The target is Polyketide cyclase/dehydrase and lipid transport, from Leptospira.

Target sequence: MSKTKNTKHISVTIPVAQKVAYEYLSEPKYFPEWASGLCKSISPLGNGEWSIDSPMGQLTAKFTDTNPYGILDHYVIFSPENISYNPLRIIENGEGSELIFTLFQTEGMTPEKFEEDSDWIKKDLEELKGILINKFAH

Starting binder sequence: SLAEKLKGKNAGAPMMMFIMFGRLLKNAIDNLKEQVAAAKAAGDEEKAARLEDQLGRVQEMLKKHKKVHAELKAIILSQPPRQ

Folding the sequences together gives this model.
Amino acid sequence: MSKTKNTKHISVTIPVAQKVAYEYLSEPKYFPEWASGLCKSISPLGNGEWSIDSPMGQLTAKFTDTNPYGILDHYVIFSPENISYNPLRIIENGEGSELIFTLFQTEGMTPEKFEEDSDWIKKDLEELKGILINKFAH
Amino acid sequence: SLAEKLKGKNAGAPMMMFIMFGRLLKNAIDNLKEQVAAAKAAGDEEKAARLEDQLGRVQEMLKKHKKVHAELKAIILSQPPRQ
């Protein structure tokens, strides 16, 4: 049984209403068919799940269904014993929103690698913020 | 083309998933590099060669991911906003 892990919450404040941002980021048909040119095959399994044939082996990507709670969590499943959980939430912040990713320091991850991952995620969230501003904050 | 596949679709959720997949690829590469080093240190040349081959394939996938990322972002920014 693994112990609780060290955690960082990485977030960005977005001047776009939470409901607007959530609807844009959570379209009920999570369908990355356009990514098929990237991977050998990507096949829908139903229920928000996708089978991906990759150099790392067969993967299952699972995205949370549309919900009223601002939940955008997703999983990448390499095997029953090796699951990447990616908690992502968007909540109200006044007339805008706060997009929050929770990063766990997995076993064997050095403090340097943990900080590098944190920085990468901040860049990803800033990119999503920029897209949302471009689309809705005019 | 990617633009044809995304015509008339909300690309926000696919873009978010795609952006965040890059980190998972980078982490897989880092992990494989450590495994290659460990196999070489243990003198296990067959394991090291197999892992190096896998590492090369994941590195190519990340390279393609970066190219597709740039293309997808350009498409998203050119689409009319959904309300």

All structures and effects here come from comparing computer predictions of the interface, not from measurements.

## Mutant 1: K9Y

What does K9Y do in the loop after the binder's first helix?

It is expected to make little difference. Binder K9 only grazes target F31, whereas the tyrosine rests against target Y30. This aromatic contact brings no clear advantage, so the starting design remains the running best.

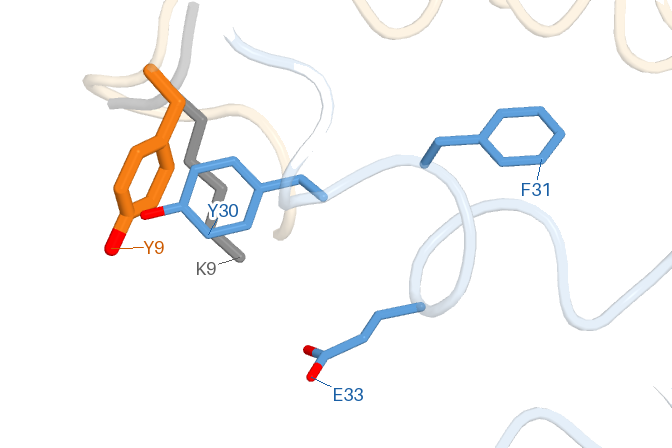
K9Y near target Y30, F31 and E33, with the old side chain gray, the new one orange and target residues blue. In every panel, a dashed line is a polar contact in that particular model; some don't hold up in repeat predictions, and the text doesn't count them.

## Mutant 2: I19H+G22K

How does the binder fare with I19H+G22K in its second helix?

The pair is expected to hurt badly and is dropped. Binder I19 lies against target D124, E127 and L128, while histidine touches target W120 and hydrogen-bonds to D124. Binder G22 barely reaches W120; lysine forms a salt bridge with target D117 but approaches the positive target K113.

The binder also sits differently on the target. Lost hydrophobic packing, added bulk or charge repulsion could each contribute.

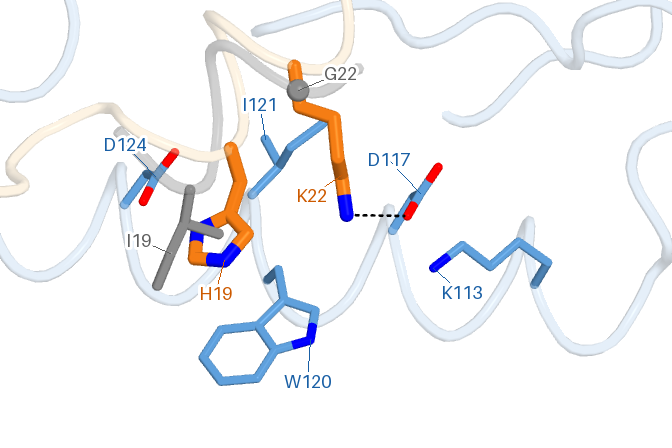
I19H+G22K near target K113, D117, W120, I121 and D124, with the old binder laid onto the new pose.

## Mutant 3: H69K

Does H69K, in the binder's third helix, matter?

Little change is expected, and the running best stays. The histidine hydrogen-bonds to target E127, and the lysine forms a salt bridge with the same residue. Trading one polar interaction for another may leave little net gain.

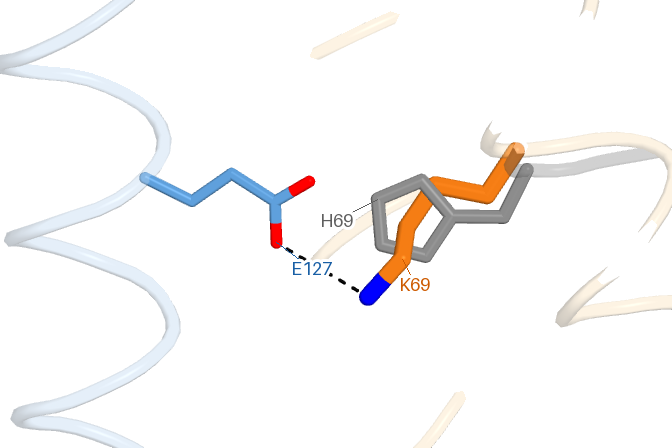
H69K beside target E127.

## Mutant 4: M17I

What follows from M17I in the binder's second helix?

This replacement is expected to be neutral and is not kept. Methionine contacts target F63, and isoleucine adds target P28 and F31. Meanwhile binder M16 loses its own contact with F63, which may offset the gain.

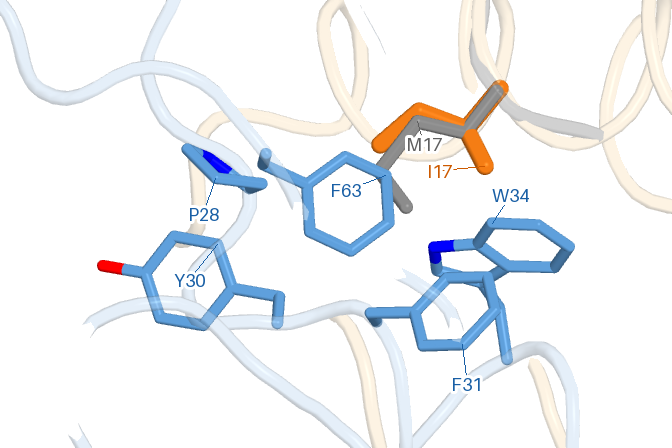
M17I among target P28, Y30, F31, W34 and F63.

## Mutant 5: L6P+H65M

What happens with L6P+H65M, in the binder's first and third helices?

This mutant is expected to hurt and is set aside. Binder L6 rests on target W34, but proline finds no lasting contact, and binder P14 loses W34 too. Binder M65 reaches target L38, where histidine had no steady partner. Proline tends to disrupt helices and is the likelier cause, though the replacements are not tested separately.

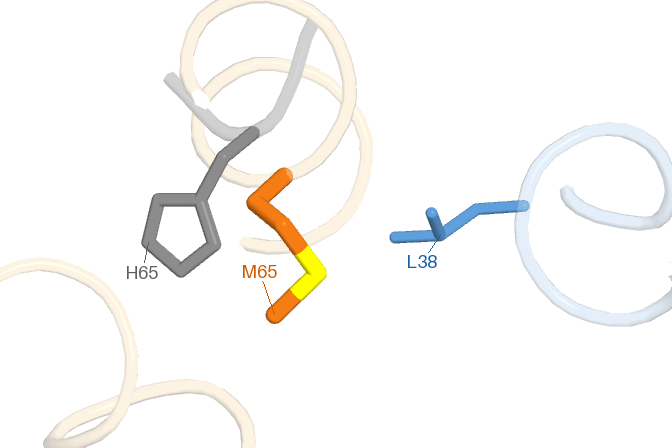
H65M beside target L38.

## Mutant 6: G12V+H69K

How does G12V+H69K, in the binder's second and third helices, compare?

It is expected to match the running best, which stays. Binder G12 skims target Y24 and L25, while valine packs against target I131 and K135. Binder K69 again turns the hydrogen bond to target E127 into a salt bridge. Since H69K alone is neutral, the valine seems to add little.

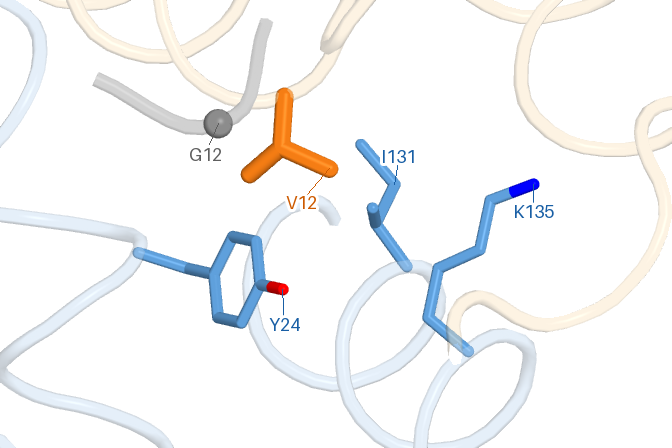
G12V near target Y24, I131 and K135.

## Mutant 7: I19L+R82E

What is the effect of I19L+R82E, in the binder's second helix and tail?

The pair is expected to help and becomes the running best. Leucine keeps the isoleucine's contacts with target D124 and L128, though not E127. Binder R82 forms a salt bridge with target E27; glutamate instead pairs with target K135, hydrogen-bonds to it backbone to backbone and touches target F136.

The gain could reflect the leucine's shape, the tail's new attachment or both.

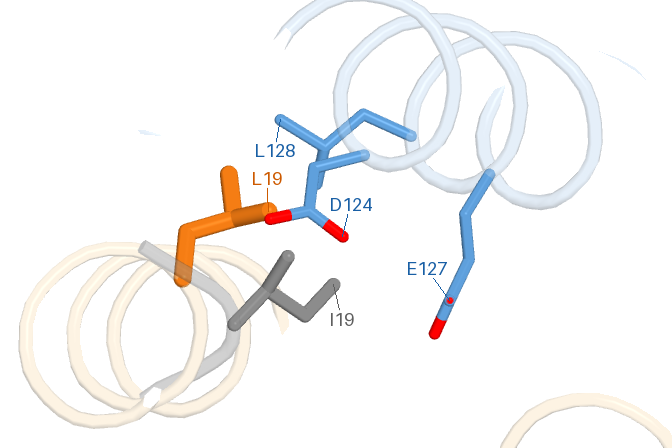
I19L against target D124, E127 and L128.

## Mutant 8: Q79D+P81Q

What does Q79D+P81Q do in the binder's tail?

No real change is expected, so neither replacement is kept. Binder Q79 hydrogen-bonds to target K135, which aspartate only brushes. Binder P81 lightly touches target N134 and K135, and glutamine has no stable partner. A backbone hydrogen bond from binder I76 to K135 returns, perhaps compensating.

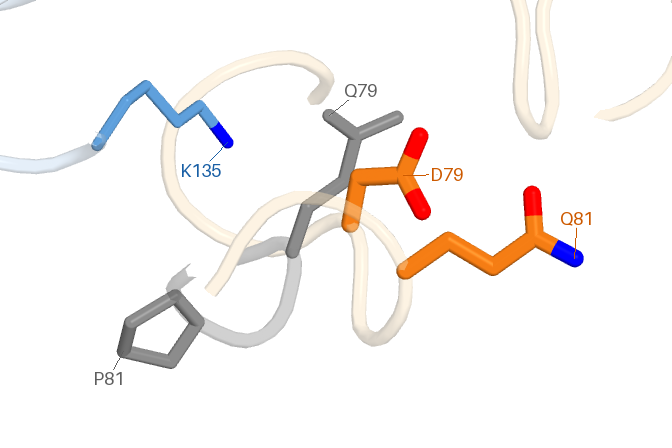
Q79D+P81Q near target K135, with the old binder laid onto the new pose.

## Mutant 9: F18A

How does the binder respond to F18A in its second helix?

The replacement is expected to help, and it joins the running best. Phenylalanine leans on target L38, whereas alanine meets target W34. Binder M17 also gains W34, and binder A13 forms a backbone hydrogen bond with target Y24.

As the only replacement, F18A earns the credit. Removing a bulky ring plausibly lets the helix settle more comfortably against the target.

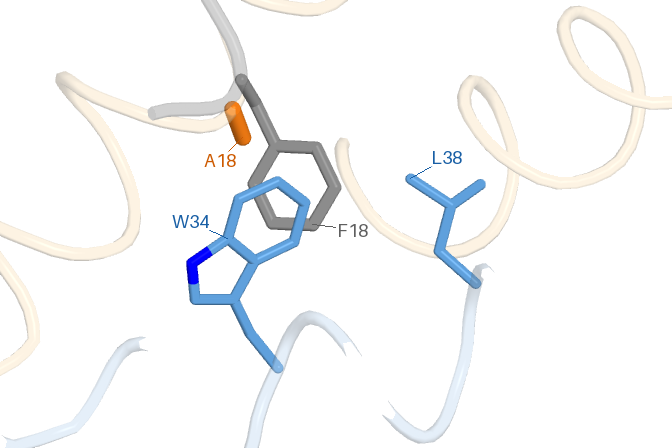
F18A near target W34 and L38.

## Mutant 10: A11L+L25I

What comes of A11L+L25I, in the binder's first loop and second helix?

Together they are expected to help, and both are carried forward. Their own contacts hardly explain why: binder position 11 only grazes the target before and after, and position 25 keeps its contact with target M56.

Elsewhere, binder F21 gains target C39 and M56, and binder L6 gains target E33, while some other contacts disappear. The benefit may therefore come from indirect repacking.

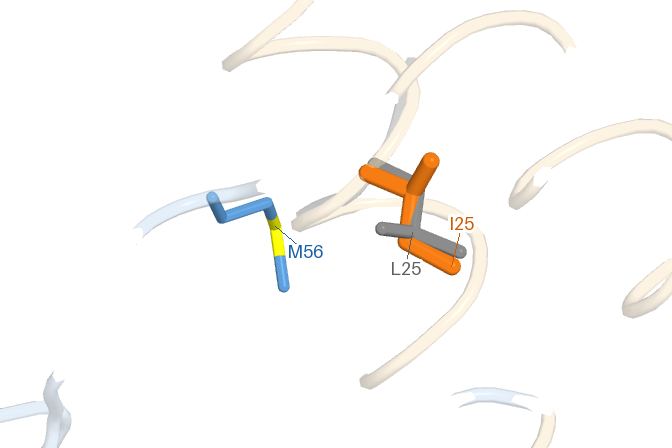
L25I beside target M56.

## Mutant 11: L6V+L11Y

What about L6V+L11Y, in the binder's first helix and the following loop?

This combination is expected to hurt, so the running best stands. Binder L6 sits against target Y30 and E33, and valine holds neither. Binder Y11 takes up both, with a hydrogen bond to E33, where L11 only brushed target Y24 and Y30.

Both mutants that remove binder L6 lose its contacts and fare worse. That suggests the leucine matters, although each carries a second replacement.

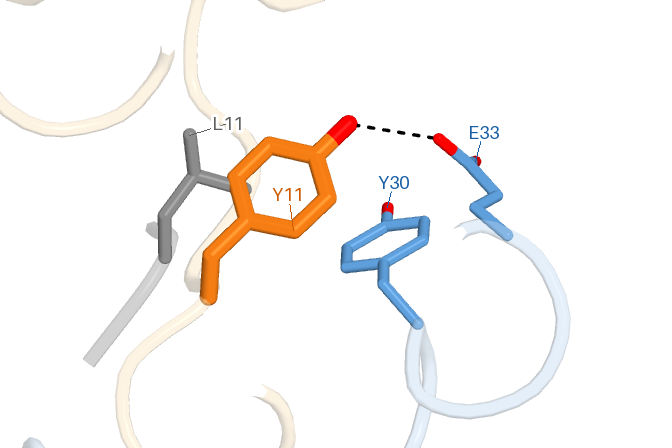
L11Y near target Y30 and E33.

## Mutant 12: K9A+F21L

Where does K9A+F21L, in the binder's first loop and second helix, leave the design?

It is expected to leave it about level, and is not adopted. Alanine touches target Y30 as lysine does. Binder F21 spans target F31, W34, L38, C39 and M56, of which leucine keeps only W34. New contacts from binder P14 and M17 to W34 may make up for the smaller side chain.

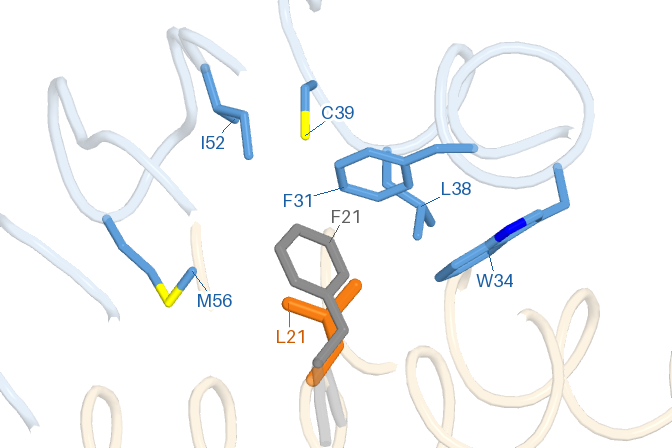
F21L among target F31, W34, L38, C39, I52 and M56.

## Mutant 13: M17W

What does M17W change in the binder's second helix?

It is expected neither to help nor to hurt, and methionine stays. Binder M17 now touches target P28, F31 and F63, while tryptophan retains only F63. Methionine, isoleucine and tryptophan all reach F63, so this position appears to accept varied hydrophobic shapes.

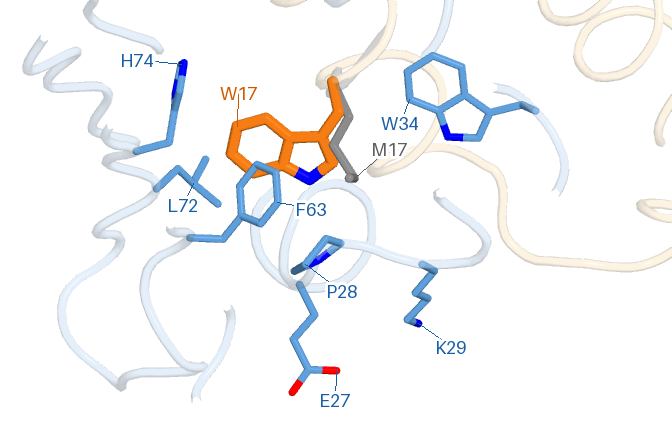
M17W among target E27, P28, K29, W34, F63, L72 and H74.

## Mutant 14: E82L

How does E82L in the binder's tail turn out?

The expected effect is negligible, and the running best is unchanged. Like glutamate, leucine touches target F136 and shares a backbone hydrogen bond with target K135; it also reaches target Y24. The glutamate's earlier salt bridge is already absent from the running best, so its charge seems dispensable here.

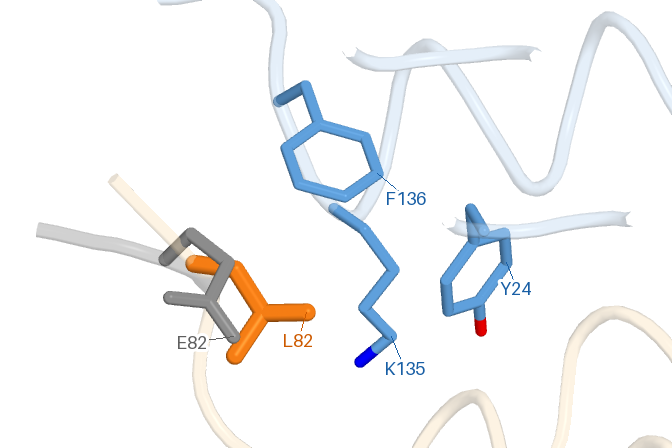
E82L near target Y24, K135 and F136.

## Mutant 15: P14V+F21L

What results from P14V+F21L, both in the binder's second helix?

The mutant is expected to perform much like the running best, which is retained. Binder P14 touches target Y30, whereas valine meets target W34. Leucine again keeps only W34 from the broad contacts of binder F21. As in the other F21L mutant, binder positions 14 and 17 gain W34, possibly cushioning the loss.

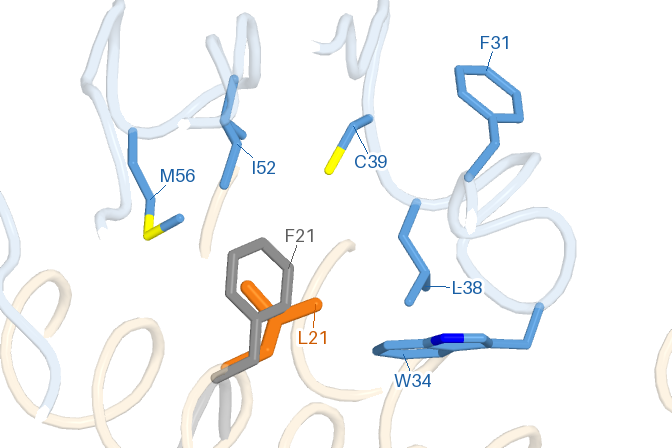
F21L with target F31, W34, L38, C39, I52 and M56.

## Mutant 16: H65Q+L77V

Does H65Q+L77V, in the binder's third helix, alter the outlook?

No appreciable effect is expected, and the pair is not kept. Binder H65 rests on target L38, which glutamine scarcely reaches. Binder L77 touches target N134, while valine has no consistent partner. These two contacts probably contribute little.

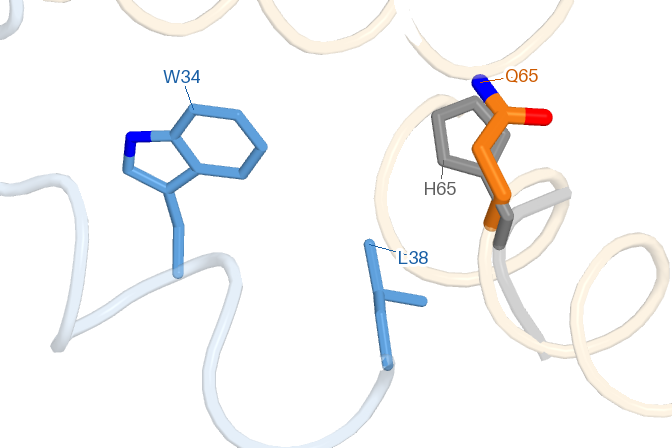
H65Q near target W34 and L38.

## What the predictions favor

The best design overall is mutant 10, which carries A11L+F18A+I19L+L25I+R82E. Its interface is predicted with confidence and is expected to be far better than that of the start.

Final binder sequence: SLAEKLKGKNLGAPMMMALMFGRLIKNAIDNLKEQVAAAKAAGDEEKAARLEDQLGRVQEMLKKHKKVHAELKAIILSQPPEQ

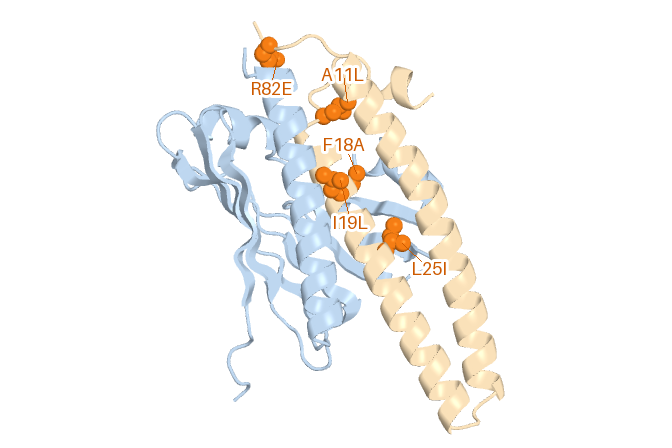
The final complex, with the target pale blue, the binder pale orange and side chains that differ from the start as orange spheres.

The predictions favor a largely hydrophobic second helix as the core of the interface. Binder M16, M20 and L24 cover target residues including L72, H74, V76 and L88, while binder R23 hydrogen-bonds to target N86 and pairs with target D117. From the third helix, binder V58 and M61 cover target P55 and M56. None of these positions is varied, so their roles rest on modelled contacts alone.

Among the varied binder positions, the clearest preference is for alanine over phenylalanine at 18. Leucine at 19 with glutamate at 82, and leucine at 11 with isoleucine at 25, are favored as pairs. Position 17 accepts several hydrophobic side chains, 21 tolerates leucine in the pairs tried, and 69 can meet target E127 with histidine or lysine. The tail lies against target K135 and F136 with either glutamate or leucine at 82.

The predictions argue most strongly against combining histidine at binder position 19 with lysine at 22, and more tentatively against replacing binder L6 with proline or valine.